Interviewer: The target is a SET domain-containing protein from the Parcubacteria group: MNQKKDILKKLENTYCRLKPSPLHGIGVFAIRDIPKGTNVFSDDDSETIWTDKSEIKGIDPEIQKLYDDFGIIKNNKYGCPKNFNSMTIGWYLNESKKNPNMRCNKNYDLYSIRDIKKGEELTVDYSTFSD

The starting nanobody, numbered sequentially along its chain, is: QVQLQESGGGLVQPGGSLRLSCAASGRLSSNYVMSWFRQAPGKEREFVAVAYGDDGSTFYADSVQGRFTVSRDDAKNTVYLQMNSLKPEDTAVYYCAISLVIGIRSSETYWGQGTQVTVSA

A model of the two together, with the target as the first chain:
């Protein structure tokens, strides 16, 4: 009955948005300060689907580009969304090996590992997805 | 396509100020990002500041926050970096960059020639 009110309130607490990245194409940027330890995408219930690279060999070049842009590489497999047209903005996180401010845990929750200032790009070390 | 020219560098004492300018010429799209980077001798090029044209937002590296201010004059296709309270650690070649998105994970970046800033006690 008050579902719309609850949704509008959650929207007011949004942490980030997409913007052009100076070095990374399109990136995810903080629109407010984010304290260390925040699960920034807590309402994102996206699932990662894992596939062997051999299962997608020879596909349409345009689909291959989507795997190249968004696929997570772990143990010689691509981790991909269920639907490339339904991706949440967390799939647009860019990599930083030297100074990431986000970390993925084993449940694929994405947490800030330090305080993040408004306007800062959110980045993750992609190797934290591969063990 | 796009050519960038920095100016305003020089030698300055600690605590001093400089204002860098970067004039862009050539074909510019309406949605590009103007940035400043710097490179000290023997170190990798590092981010300093960025100015977005769409909403006027700016972002700074922690090392310069509160001391440097980036601004744009879109009528002149020029970006400025006002550097205050300069420290010897700010000594570097400062580069202007314009970045265009060319892919989800990649930007095409046009670099200026660089201008030397030296902060010497």
């Amino acid at each position: 009955m008050n579902q719309k009110k609850d949704i509008l309130k959650k929207l007011e607490n949004t942490y980030c948005r997409l913007k052009p990245s100076p070095l990374h194409g399109i990136g995810v940027f903080a629109i407010r300060d984010i304290p260390k330890g925040t699960n920034v995408f807590s309402d994102d219930d996206s699932e990662t689907i894992w596939t062997d690279k051999s299962e997608i060999k020879g596909i349409d070049p345009e689909i291959q580009k989507l795997y190249d842009d968004f696929g997570i590489i772990k143990n010689n497999k691509y981790g991909c969304p269920k639907n490339f047209n339904s991706m949440t903005i967390g799939w647009y996180l860019n990599e930083s090996k030297k100074n990431p401010n986000m970390r993925c845990n084993k449940n694929y929750d994405l947490y800030s590992i330090r305080d993040i200032k408004k306007g800062e790009e959110l980045t993750v070390d992609y190797s934290t997805f591969s063990d | 396509q796009v050519q960038l020219q920095e100016s305003g560098g020089g030698l300055v004492q600690p605590g001093g100020s400089l204002r860098l300018s970067c004039a862009a010429s050539g074909r510019l799209s309406s949605n590009y990002v103007m940035s400043w980077f710097r490179q000290a001798p023997g170190k990798e090029r590092e981010f300093v500041a960025v100015a977005y044209g769409d909403d006027g937002s700016t972002f700074y590296a922690d090392s310069v926050q509160g001391r440097f201010t980036v601004s744009r004059d879109d009528a002149k296709n020029t970006v400025y970096l006002q550097m205050n309270s300069l420290k010897p650690e700010d000594t570097a070649v400062y580069y202007c960059a314009i970045s265009l998105v060319i892919g989800i994970r990649s930007s095409e970046t046009y670099w200026g020639q660089g201008t030397q800033v030296t902060v010497s006690a």

Designer: All the structures and binding outcomes here are computed predictions, not measurements.

Interviewer: What's the likely effect of S99→I, in the binder's CDR3?

Designer: Likely a loss in binding, so the starting design remains the reference. Serine rests against the target's P22 and hydrogen-bonds to its backbone. Isoleucine cannot make that bond, which may matter in this setting, though the variant has no reliable pose to inspect.

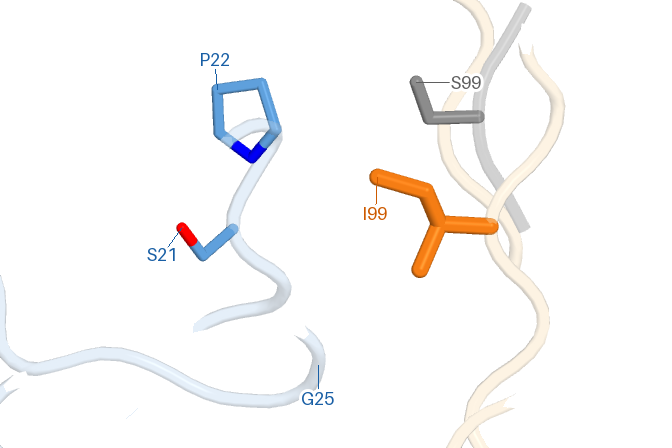
S99→I beside the target's S21, P22 and G25, with the old side chain gray, the new one orange and target residues blue. Each close-up shows one of several predicted models, with close polar atoms joined by dashes; the discussion ignores those that don't recur across predictions.

Interviewer: Do Y52→P and S57→L in CDR2, with S99→D and G103→E in CDR3, weaken the interaction?

Designer: Yes, they are predicted to weaken it, and the reference stays. Y52 lies against the target's K19, P20 and F29, a surface proline could hardly cover. S99 also gives up its hydroxyl, while S57 and G103 only graze the target. With no dependable pose, I can't single out a cause.

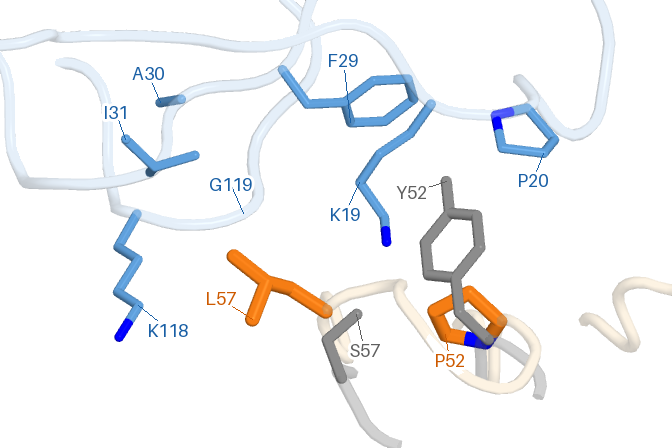
Y52→P and S57→L laid onto the reference pose, near the target's K19, P20 and F29.

Interviewer: Would the S99→T variant bind better or worse than the reference?

Designer: Worse, by prediction, so serine stays. Threonine keeps a hydroxyl but adds a methyl branch, which might disturb the bond to the target's P22 backbone. The pose is too uncertain to confirm that.

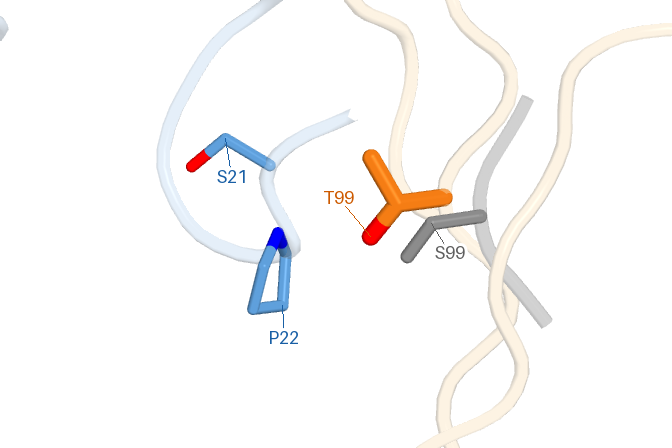
S99→T beside the target's S21 and P22.

Interviewer: What's the likely effect of G103→D?

Designer: Likely a gain in binding, and this becomes the reference. Glycine only brushes the target's G25 and I26, whereas aspartate forms a salt bridge with its K65. That attraction seems to outweigh the like charge of the target's nearby D69.

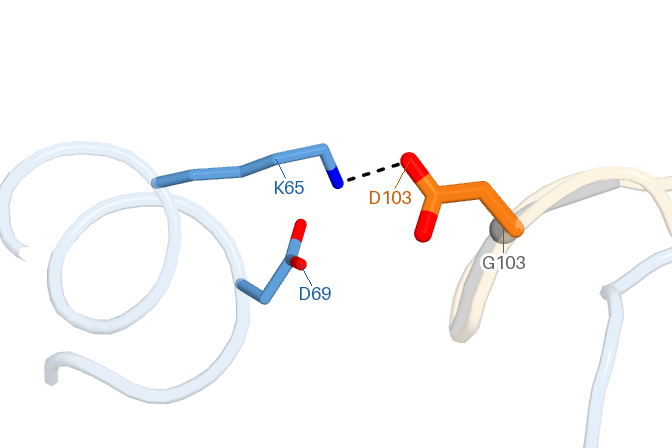
G103→D with the target's K65 and D69.

Interviewer: Do S35→T in CDR1, D55→S, S57→R and I104→H weaken the interaction?

Designer: Yes, severely in the prediction, so none is kept. S35 hardly meets the target, but D55 forms a salt bridge with the target's K19, and S57 hydrogen-bonds to it. The edits remove that acid and bring a positive charge near the lysine. They also put polar histidine where I104 nestles against the target's F70 and Y92. Any of these could hurt, and no clear pose emerges.

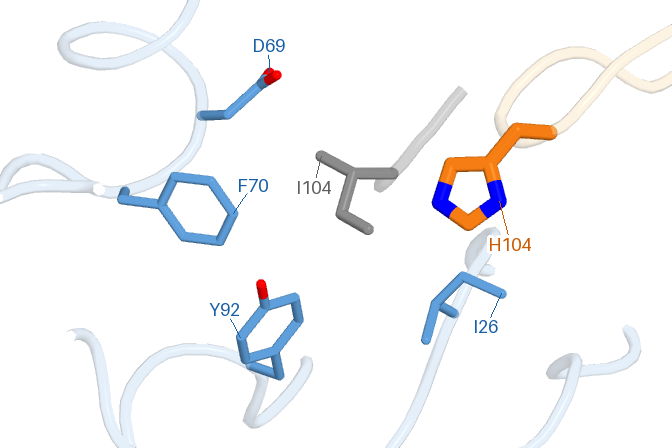
I104→H laid onto the reference pose, among the target's I26, D69, F70 and Y92.

Interviewer: Would D103→L bind better or worse than the reference?

Designer: Far worse, as modelled, so aspartate stays. There is no trustworthy pose, but leucine cannot pair with the target's K65, and a greasy side chain probably sits poorly between that lysine and D69.

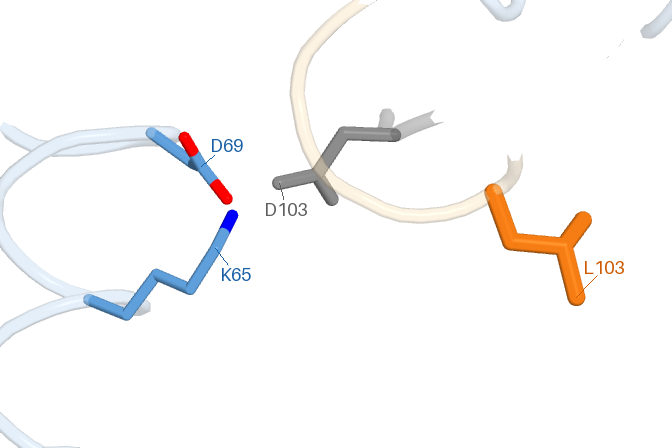
D103→L laid onto the reference pose, near the target's K65 and D69.

Interviewer: What's the likely effect of V50→Y, I102→T and I104→V?

Designer: Likely a gain, and all three carry forward. In CDR2, V50 touches only the target's P22. Tyrosine keeps that contact, reaches F29 and hydrogen-bonds to the G119 backbone. V104 preserves the backbone bond to the target's I26 and the packing on F70 and Y92, and also meets D69. Position 102 makes no lasting contact either way. Tyrosine's reach is a plausible explanation, but this round doesn't isolate it.

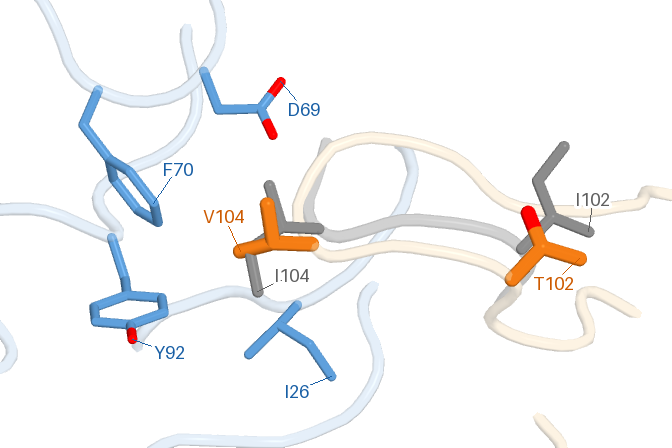
I104→V and I102→T, with the target's I26, D69, F70 and Y92.

Interviewer: Do V33→E, Y50→R and F59→Y weaken the interaction?

Designer: Yes, the predicted loss is large, and the reference stands. V33, in CDR1, lies on the target's P20 and P22, Y50 on P22 and F29, and F59 along K117, G119 and E120. Bringing charges onto the nonpolar proline patch looks costly, but that is an inference from combined edits without a settled pose.

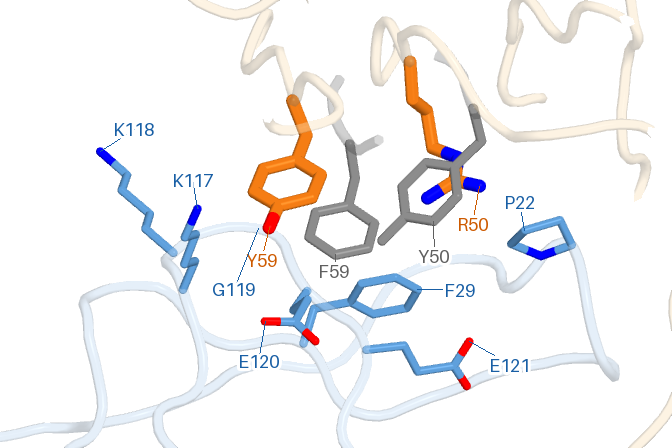
F59→Y and Y50→R near the target's P22, F29, K117, G119 and E120.

Interviewer: Would a variant with V33→L, F59→G, S99→I and L100→E bind better or worse?

Designer: Better, by prediction, and it becomes the reference. L33 keeps the packing on the target's P20 and P22. I99 now rests on P22, as do the binder's framework residues F37 and F47. G59 gives up nearly all of phenylalanine's contact, and position 100 has no stable contact before or after.

Interviewer: Why might S99→I fare differently here?

Designer: In the preceding reference, serine has already lost its hydrogen bond and only skims the target's S21 and P22, so replacing it may cost little. The accompanying edits could also account for the gain.

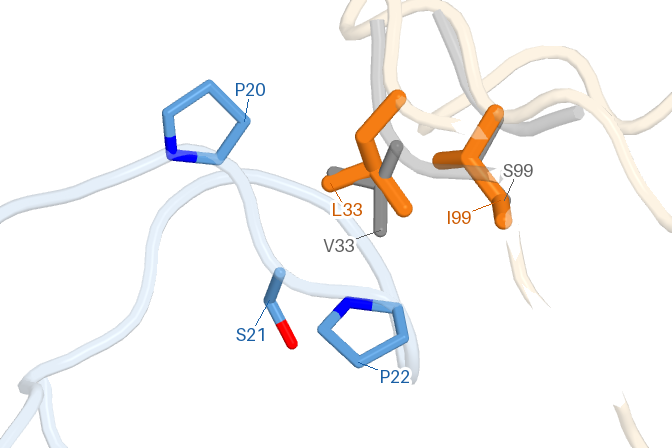
V33→L and S99→I beside the target's P20, S21 and P22.

Interviewer: What's the likely effect of D54→Y, in CDR2?

Designer: Likely a gain, so tyrosine joins the reference. Neither side chain holds a contact with the target at this stage, and the binder's Y52 even loses its contact with the target's K19 and its bond to the P20 backbone. The contacts don't explain this result.

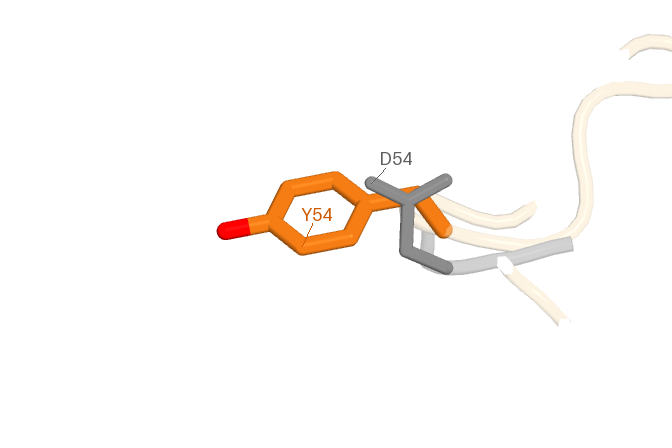
D54→Y, with no target residue close enough to be drawn.

Interviewer: Does L33→M weaken the interaction?

Designer: No, the predicted interaction is essentially unaffected, and leucine stays. Both side chains cover the target's P20, S21 and P22, so either medium-sized hydrophobe seems to serve.

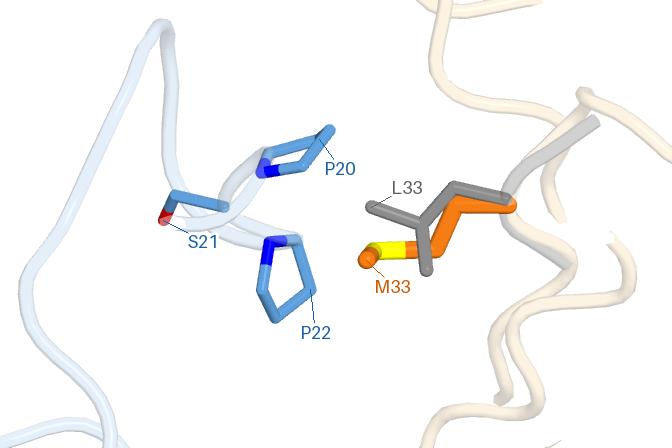
L33→M against the target's P20, S21 and P22.

Interviewer: Would Y50→K bind better or worse than the reference?

Designer: Much worse, in the prediction, so tyrosine stays. Lysine still touches the target's P22 but loses F29 and G119, including the backbone hydrogen bond. The binder's L33 also slips off P20 and S21. This site appears to favor a broad ring with a hydroxyl over a flexible, charged chain.

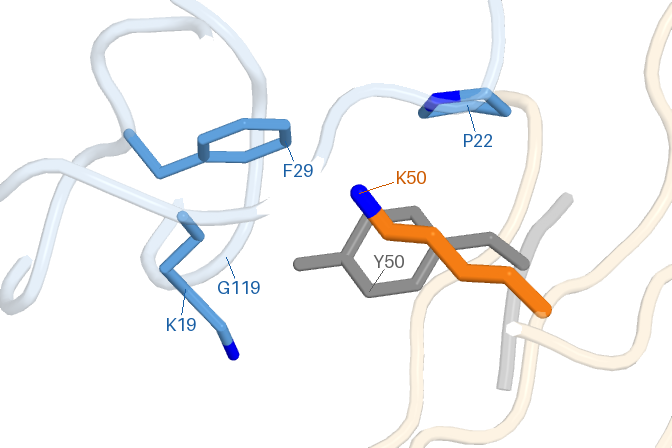
Y50→K with the target's K19, P22, F29 and G119.

Interviewer: What's the likely effect of L33→Y, S57→T, G59→S and I99→V?

Designer: Likely a large loss, so the reference is unchanged. Y33 keeps its packing and adds a hydrogen bond to the target's P20 backbone, and V99 still meets P22. But T57 loses the bond to K19, S59 makes no lasting contact, and the binder's Y50 loses its contact with F29 and its bond to G119. The bulkier Y33 may crowd its neighbors, though the edits can't be separated.

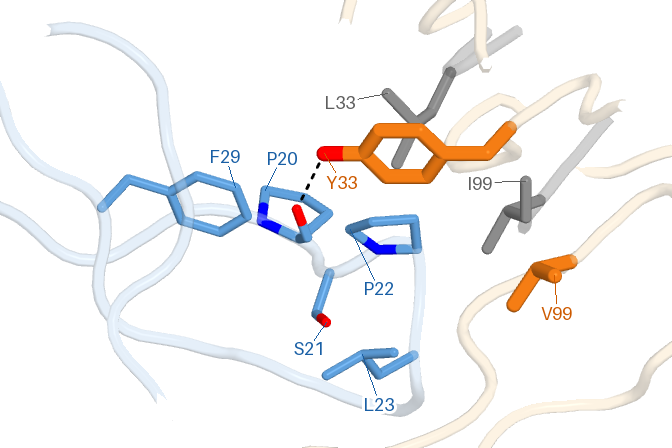
L33→Y and I99→V near the target's P20, S21, P22 and F29.

Interviewer: Does V104→N weaken the interaction?

Designer: Yes, it is expected to weaken it greatly, and valine stays. Valine fits among the target's I26, D69, F70 and Y92. Asparagine is similar in size but polar, and probably ill suited to that mostly hydrophobic pocket. It yields no convincing pose.

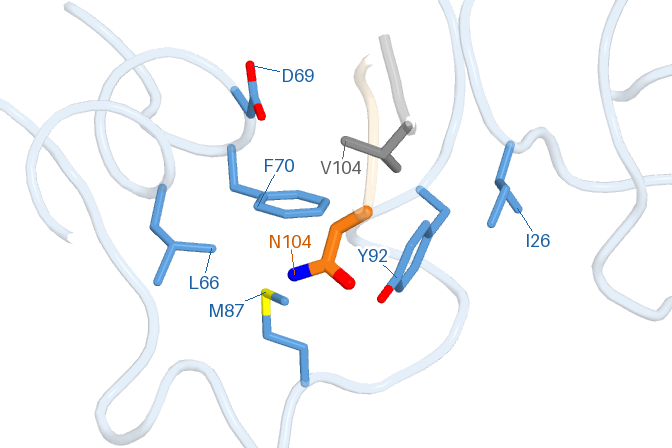
V104→N among the target's I26, D69, F70 and Y92.

Interviewer: Would V104→M bind better or worse than the reference?

Designer: Far worse, as modelled, so valine stays again. Methionine keeps the backbone bond to the target's I26 and touches F70 and Y92, but no longer packs against I26 or D69. Next door, the binder's R105 loses its packing on Y92 and its bond to the W91 backbone, bonding to H24 and Y126 instead. Hydrophobicity alone seems insufficient, and a compact, branched shape may matter.

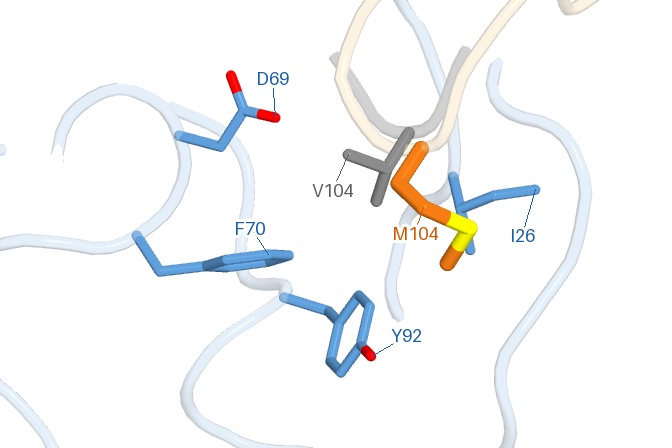
V104→M among the target's I26, D69, F70 and Y92.

Interviewer: What's the likely effect of D55→Y?

Designer: Likely a loss, so aspartate stays. Its salt bridge with the target's K19 disappears, and tyrosine finds no lasting contact in exchange. The binder's Y52 regains contact with K19, apparently without making up for the missing charge pair.

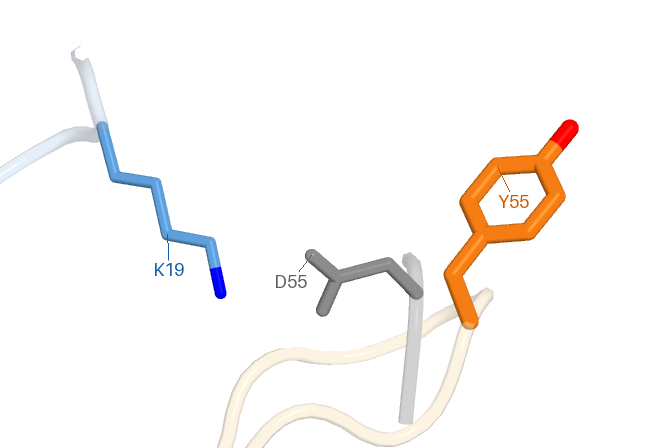
D55→Y near the target's K19.

Interviewer: Which design comes out best overall?

Designer: The reference established by D54→Y. It carries V33→L, V50→Y, D54→Y, F59→G, S99→I, L100→E, I102→T, G103→D and I104→V. It is predicted to bind far better than the start, with moderate confidence in the modelled interface. Its sequence is: QVQLQESGGGLVQPGGSLRLSCAASGRLSSNYLMSWFRQAPGKEREFVAYAYGYDGSTGYADSVQGRFTVSRDDAKNTVYLQMNSLKPEDTAVYYCAIIEVTDVRSSETYWGQGTQVTVSA

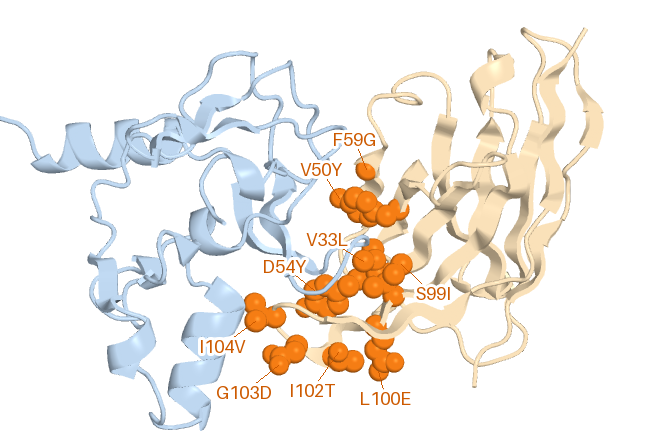
The whole final complex, with the target pale blue, the binder pale orange and side chains that differ from the start as orange spheres.

Interviewer: What does this target want from a binder?

Designer: The predictions favor nonpolar cover over the target's P20 and P22, supplied by the binder's L33, F47, Y50, Y52, I99 and V101. Position 33 takes leucine or methionine, while isoleucine's fit at 99 depends on its surroundings. Position 50 favors a tyrosine that reaches the target's F29 and G119.

They also favor a compact, branched hydrophobe at binder position 104, against the target's F70 and Y92 and backbone-bonded to I26. Beside it, the binder's R105 bonds to the target's N94 and the backbones of D69, W91 and Y92, though no edit tests it. Aspartates at binder positions 55 and 103 pair with the target's K19 and K65.

The changes to avoid, on these predictions, are replacing those acids with uncharged side chains, putting a positive charge at 50, and placing a polar or long, unbranched side chain at 104.